Scientist: The target is the acyl-CoA thioester hydrolase YbgC from Moraxella: MPNSKPIFQKNYKVYINHTDAGGIVYHANHLTFFENCRRDWLTTLGYDGYFFDLSADNHNPQSSHHAAVHFVVSHATLDYHTPLFVDDELCVTVDSYQLRPASLIIQQSIYRPNQEKAATLGMITLACVQNDGNKIRPYRLPAAFVHALQSTHANQHQGD

The starting minibinder is: SIFSPEFLKRIGFDILFGGFEEALKLFGGDKEKLKKFLEVMLKILKKIKNGEPEEENMSEDEKILFNFVKKNMDEEAVDILIENSEEMLEELN

In silico complex, binder last:
């Protein structure tokens, strides 16, 4: 369990499909738990969908309205300290974030039951991108999204 | 050298999306080299934002950077590059 209060936390059960032979979570699936956690976090801020809803900016319904704006992971650093096992009830956290004009850098942790130290630490860079069907390009974080992050957290500007 | 097409793609990506640490790693941790690169980059980015043409008195490295940005970056990417480069320079001071 985390020693300090994270921005967000949620419990996730490890099922057999997360594991390799022997019931140990495959290393890539630690990223799956991180992603599920931050998606659940963003849902609490009013951002339930994978794609940002930019319909108010669309005056041409076919060429500009449906340009998909979403996050992609552009960089991830994970430190694996202890294995995660089938049937574990994990506590996954969002610990801190740093805002940049077109990206969100997030620190996240995974805890096993009754453990004070994190089993896995992650630093994840989410690049905000637009895909118009032809090219993928950087997209500035929507102002409403930035506002929602800053208005719901006591100290979001102190991230590393 | 540092203005090869491969390096410019890498540093451009890091400035657009990455943090200060990723950009610094490309310069071997040398803050003065990163600072000088960002100063040249900002000069060129602002020139392009203002619609100014390539000039004969620009250095070879400046011309390479100018043409790379014109070919690969749209107006919004240029604005983000300027904003992030200015933030990184403040972190270096």
């Amino acid at each position: 369990m985390p020693n300090s209060k994270p921005i967000f936390q949620k419990n996730y059960k490890v099922y057999i499909n997360h594991t390799d032979a022997g019931g140990i979570v495959y290393h890539a699936n630690h990223l799956t738990f991180f992603e599920n956690c931050r998606r659940d976090w963003l849902t609490t801020l009013g951002y339930d969908g994978y794609f940002f809803d930019l319909s108010a900016d669309n005056h041409n319904p076919q060429s500009s309205h449906h340009a998909a704006v979403h996050f992609v992971v552009s960089h991830a650093t994970l430190d694996y300290h202890t294995p995660l096992f089938v049937d574990d009830e994990l506590c996954v956290t969002v610990d801190s974030y740093q805002l940049r004009p077109a990206s969100l850098i997030i620190q996240q942790s995974i805890y096993r039951p009754n453990q004070e130290k994190a089993a896995t630490l992650g630093m994840i860079t989410l690049a905000c991108v637009q895909n118009d069907g032809n090219k993928i390009r950087p997209y500035r974080l929507p102002a409403a999204f930035v506002h929602a992050l800053q208005s719901t957290h006591a100290n979001q500007h102190q991230g590393d | 050298s540092i203005f090869s097409p491969e390096f410019l793609k890498r540093i451009g990506f890091d400035i657009l999306f990455g943090g200060f640490e990723e950009a610094l790693k490309l310069f071997g941790g040398d803050k003065e080299k990163l600072k000088k690169f960002l100063e040249v980059m900002l000069k060129i980015l602002k020139k392009i934002k203002n619609g100014e043409p390539e000039e004969e008195n620009m250095s070879e490295d400046e011309k390479i950077l100018f043409n790379f940005v014109k070919k690969n970056m749209d107006e919004e990417a240029v604005d983000i590059l300027i904003e992030n480069s200015e933030e990184m320079l403040e972190e270096l001071n």

All structures and binding changes here are computed, not measured.

What happens with F17Y and E76W in the binder?

Colleague: F17, in helix 1, rests against the target's A102, A127, V129 and P138, and its backbone hydrogen-bonds to S103. E76, in helix 5, grazes target R137, Y139 and R140. Predicted affinity falls, and no reliable binding arrangement emerges. Tyrosine's hydroxyl may suit that nonpolar patch poorly, or tryptophan may crowd the edge.

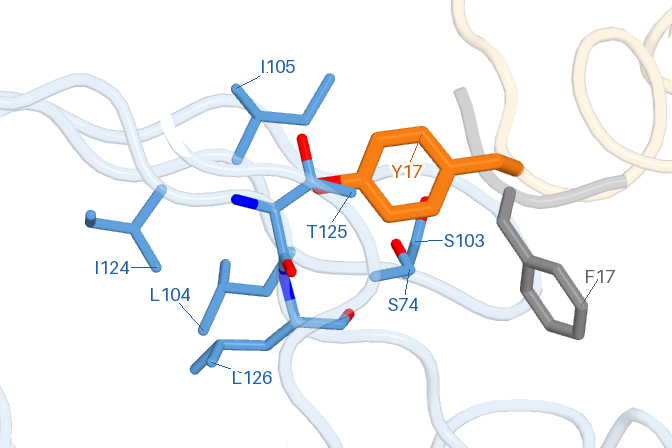
F17Y near target S103, I105 and T125, with the old side chain gray, the new one orange and target residues blue. Only one of the repeated predictions is pictured each time, with dashes for its possible hydrogen bonds; the text follows the consensus of the predictions, so the two can differ.

Scientist: What about E22F with I80A?

Colleague: E22, in helix 2, brushes target H75 and M123, while I80, in helix 5, lies against target A102 and R140. The modelled interaction gets weaker, and the binder's placement becomes uncertain. Alanine may give up useful nonpolar contact, though the added ring could also interfere.

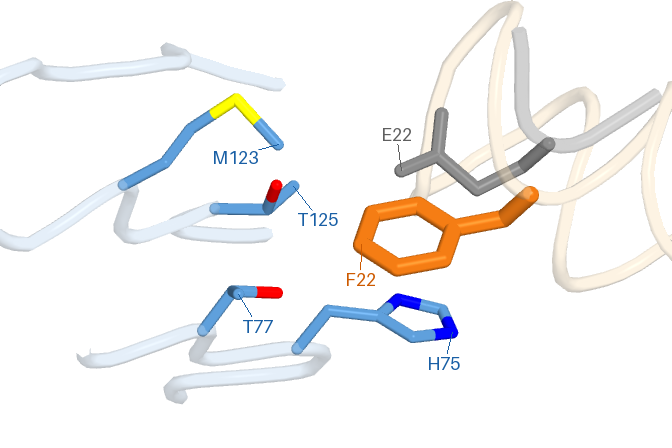
E22F with target H75, T77, M123 and T125.

Scientist: Suppose I80 grows instead, with I80Y and E87D?

Colleague: I80 has those same partners, and E87, further along helix 5, forms a salt bridge with target R100. This design is expected to be a weaker binder, with no dependable complex. Tyrosine could be too bulky, and aspartate too short to reach R100.

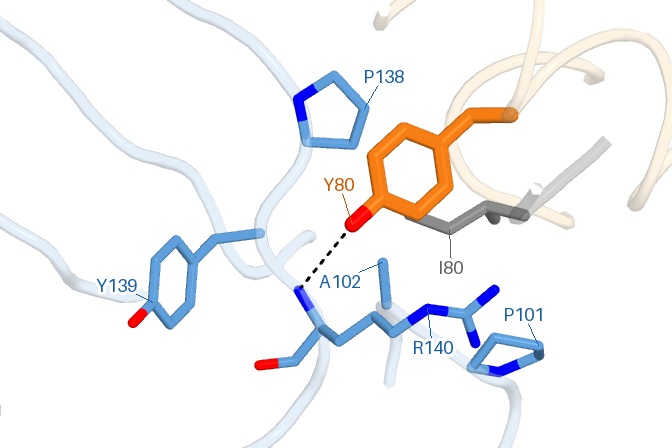
I80Y with target P101, A102, P138, Y139 and R140.

Scientist: And F17M with E83I?

Colleague: F17 covers its nonpolar patch, while E83, in helix 5, touches target P101 and pairs with R140. Predicted affinity drops, leaving the docking unresolved. Losing either the flat ring or the charge pair could explain it.

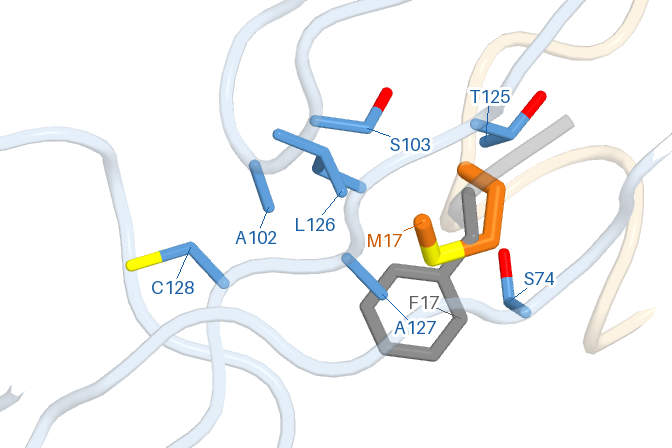
F17M near target A102, S103 and A127.

Scientist: How does F17Y fare alongside A77V?

Colleague: A77, in helix 5, just reaches target P138, which F17 also contacts. The modelled interaction weakens, and the binder finds no convincing position. Two losses with tyrosine cast suspicion on its hydroxyl, but neither design isolates it.

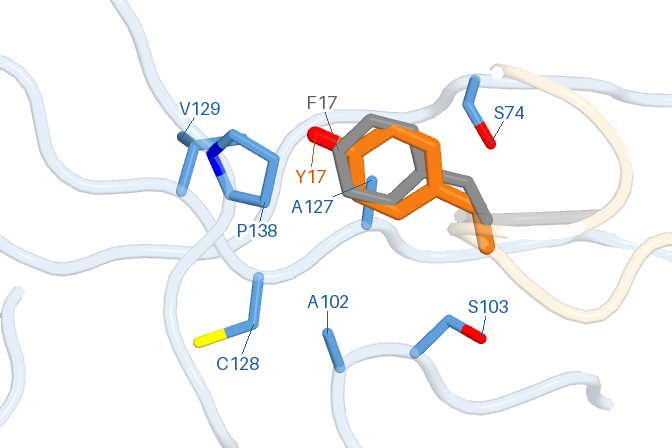
F17Y with target A102, A127, V129 and P138.

Scientist: What do F13H and G18E do?

Colleague: Both are in helix 1, where F13 leans on target S74 and the G18 backbone hydrogen-bonds to target R100. Predicted affinity rises, making this the baseline. H13 keeps the S74 contact, while E18 hydrogen-bonds to target S74 and T125 and lies against H75 and T125. The binder's I15 backbone now bonds to R100 and its E76 to the R140 backbone, although E87 loses its salt bridge. Glutamate plausibly helps by reaching hydroxyls that glycine cannot, but H13 may contribute too.

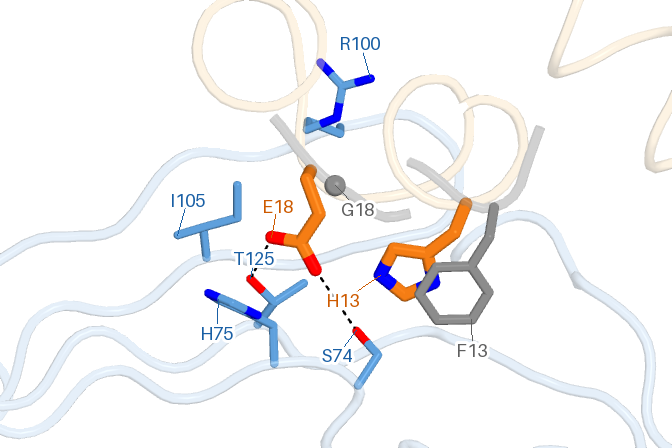
G18E and F13H with target S74, H75, R100 and T125.

Scientist: From that baseline, what about L16W and F17S?

Colleague: L16, in helix 1, touches target P138, and F17 now contacts target A102, S103, A127 and P138. This is expected to be a much weaker binder, without a trustworthy placement. Serine probably leaves the patch uncovered, and tryptophan may not fit beside it.

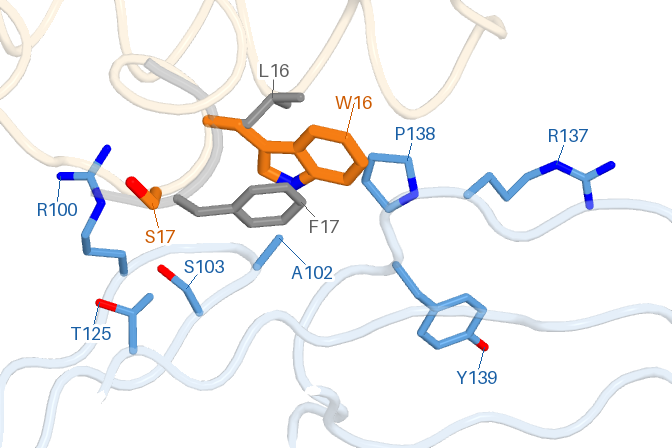
F17S and L16W near target A102, S103 and P138.

Scientist: And F17L with A77P?

Colleague: F17 and A77 both meet target P138 in the baseline. Predicted affinity falls sharply, and the complex is poorly defined. Leucine is nonpolar but lacks the ring's broad face, while proline may distort helix 5.

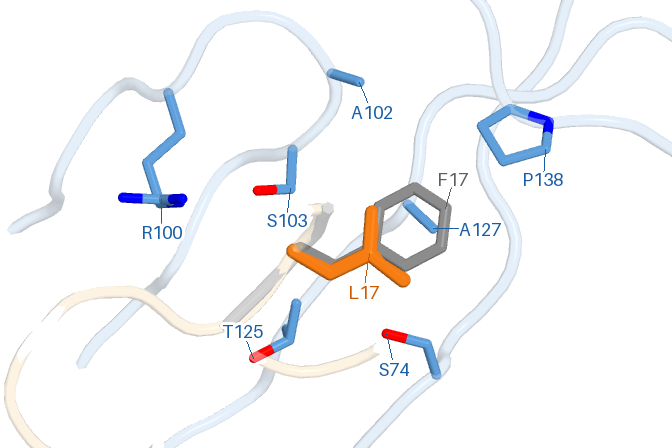
F17L with target A102, S103, A127 and P138.

Scientist: What comes of L16R and I80L?

Colleague: L16 sits against target P138, and I80 against A102 and R140. The modelled interaction gets far weaker, with no clear binding mode. Arginine may be repelled by the target's own arginines, or leucine's different branching may spoil the fit.

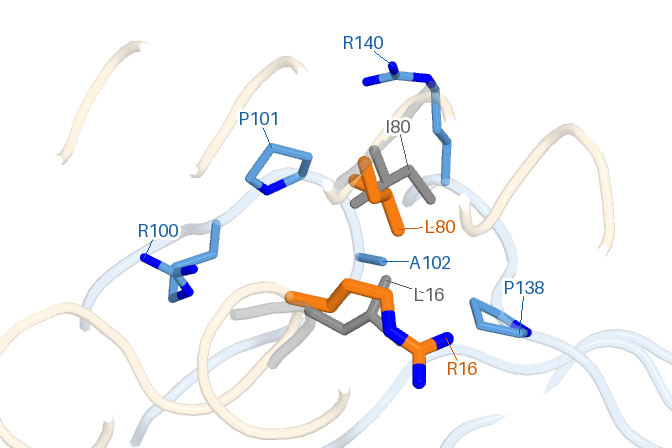
I80L and L16R near target R100, A102, P138 and R140.

Scientist: How about F17A with D74E?

Colleague: F17 holds the patch around target A127, and the binder's D74, in a loop, lies against target R137 in a salt bridge. Predicted affinity plunges, and the binder's position is unsettled. Since glutamate keeps the charge, the missing ring seems the likelier cause, though extra length could disturb the bridge.

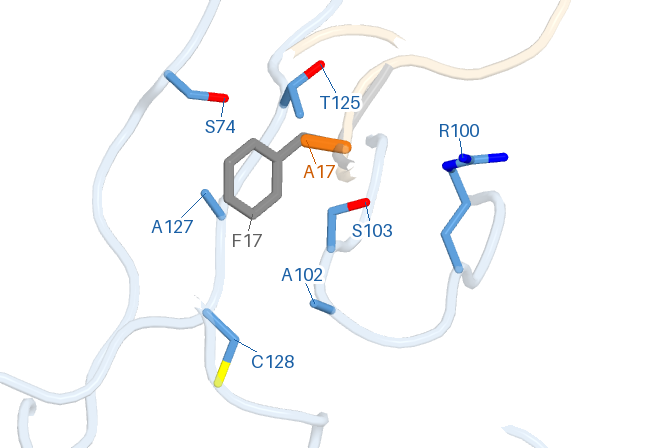
F17A near target A102, S103 and A127.

Scientist: What if we take L16A and E22M?

Colleague: L16 contacts target P138, while E22 has no lasting partner in the baseline. The modelled interaction gets stronger, so both substitutions carry forward. A16 still touches P138, and M22 grazes target H75. Elsewhere, the binder's F17 regains V129, its E76 settles against Y139, and its K71 backbone hydrogen-bonds to K135. A smaller residue at 16 may let its neighbours seat better, though methionine's share cannot be separated.

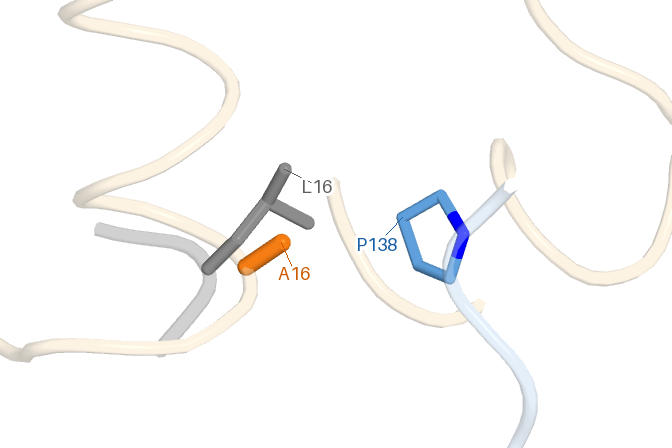
L16A with target P138.

Scientist: And E18L with G19L?

Colleague: E18 hydrogen-bonds to target S74 and T125, and G19, in the following loop, skims target R100. The design is expected to be a far weaker binder, and no credible complex forms in the prediction. Leucine cannot make those side-chain bonds, and replacing glycine may also strain the turn.

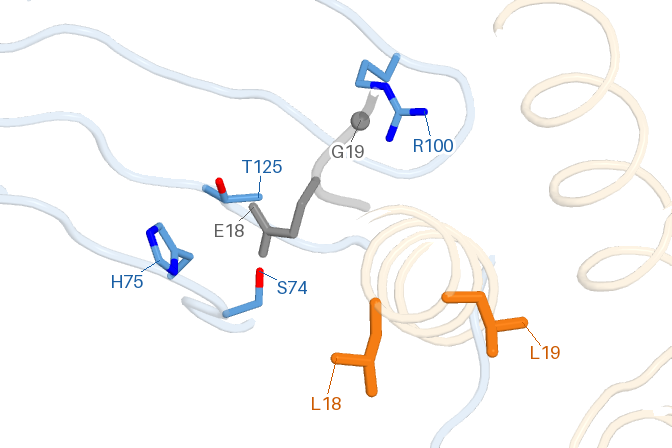
E18L and G19L near target S74, H75, R100 and T125.

Scientist: What about F17G and M73L?

Colleague: F17 spans its patch, with backbone bonds to target R100 and S103, while the binder's loop residue M73 touches target P138. Predicted affinity falls steeply, with the docking left in doubt. Glycine removes the ring and may loosen the backbone, though M73L could add to the loss.

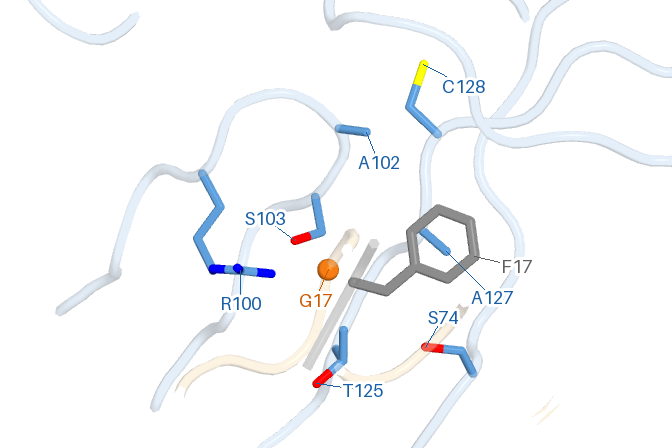
F17G near target R100, A102, S103 and A127.

Scientist: How do N84S and E91K fare?

Colleague: Both lie in helix 5, where N84 rests on target P101 and E91 makes no consistent contact. This is expected to be a stronger binder and becomes the baseline. S84 only brushes target R100 and P101, K91 just reaches Q98, and the binder's E87 now rests on P101. Meanwhile, binder H13, A16 and K71 lose their contacts with S74, P138 and K135, respectively. These shifts do not clearly explain the gain.

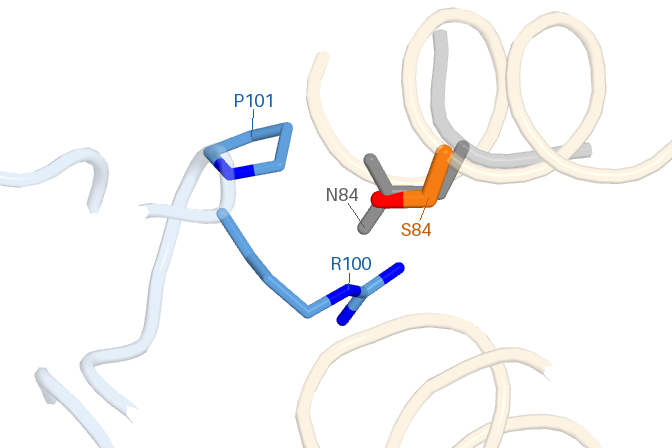
N84S with target R100 and P101.

Scientist: And D14V with D74G?

Colleague: D14, in helix 1, grazes target R100, and binder D74 pairs with target R137. The modelled interaction gets weaker. V14 has no regular partner, and G74 scarcely reaches R137. Binder A16 regains P138, S84 hydrogen-bonds to R100, and E87 trades P101 for a salt bridge with R100. These gains apparently fail to offset removing acidic residues beside target arginines.

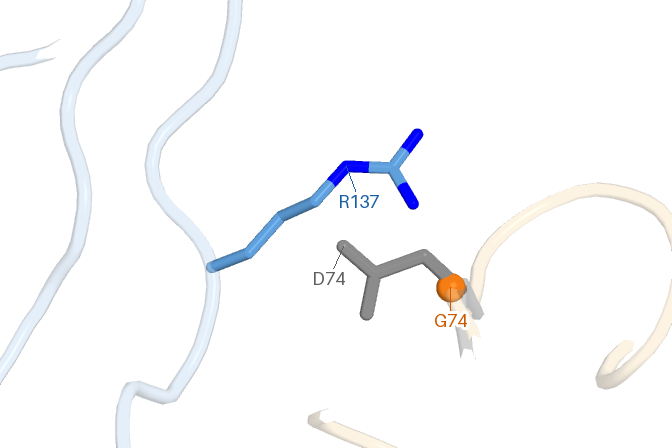
D74G with target R137.

Scientist: Which design is best overall?

Colleague: The one carrying F13H, L16A, G18E, E22M, N84S and E91K. Its predicted affinity is far above the start's, and its modelled interface is well defined: SIFSPEFLKRIGHDIAFEGFEMALKLFGGDKEKLKKFLEVMLKILKKIKNGEPEEENMSEDEKILFNFVKKNMDEEAVDILIESSEEMLEKLN

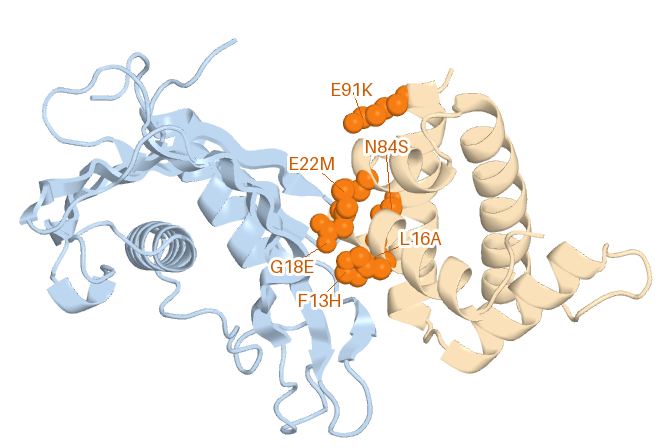
The final complex, with the target pale blue, the binder pale orange and side chains that differ from the start as orange spheres.

Scientist: So what does this target want from a binder?

Colleague: The predictions favor phenylalanine at binder position 17, covering target A102, A127, V129 and P138, with the backbone of positions 15 to 17 bonding to R100 and that of 17 to S103. They favor glutamate at 18 for target S74 and T125, a small residue at 16, and methionine at 22 against H75. Across the binder's other contact region, they favor A77 against P138, I80 against A102 and P138 through R140, and acidic D74, E76 and E83 facing target R137 and R140.

Substitutions always came in pairs, so individual effects remain inferences. Still, the predictions argue against replacing F17 or I80, adding bulk at 16 or 77, or removing the polar groups at 18, 74 and 83.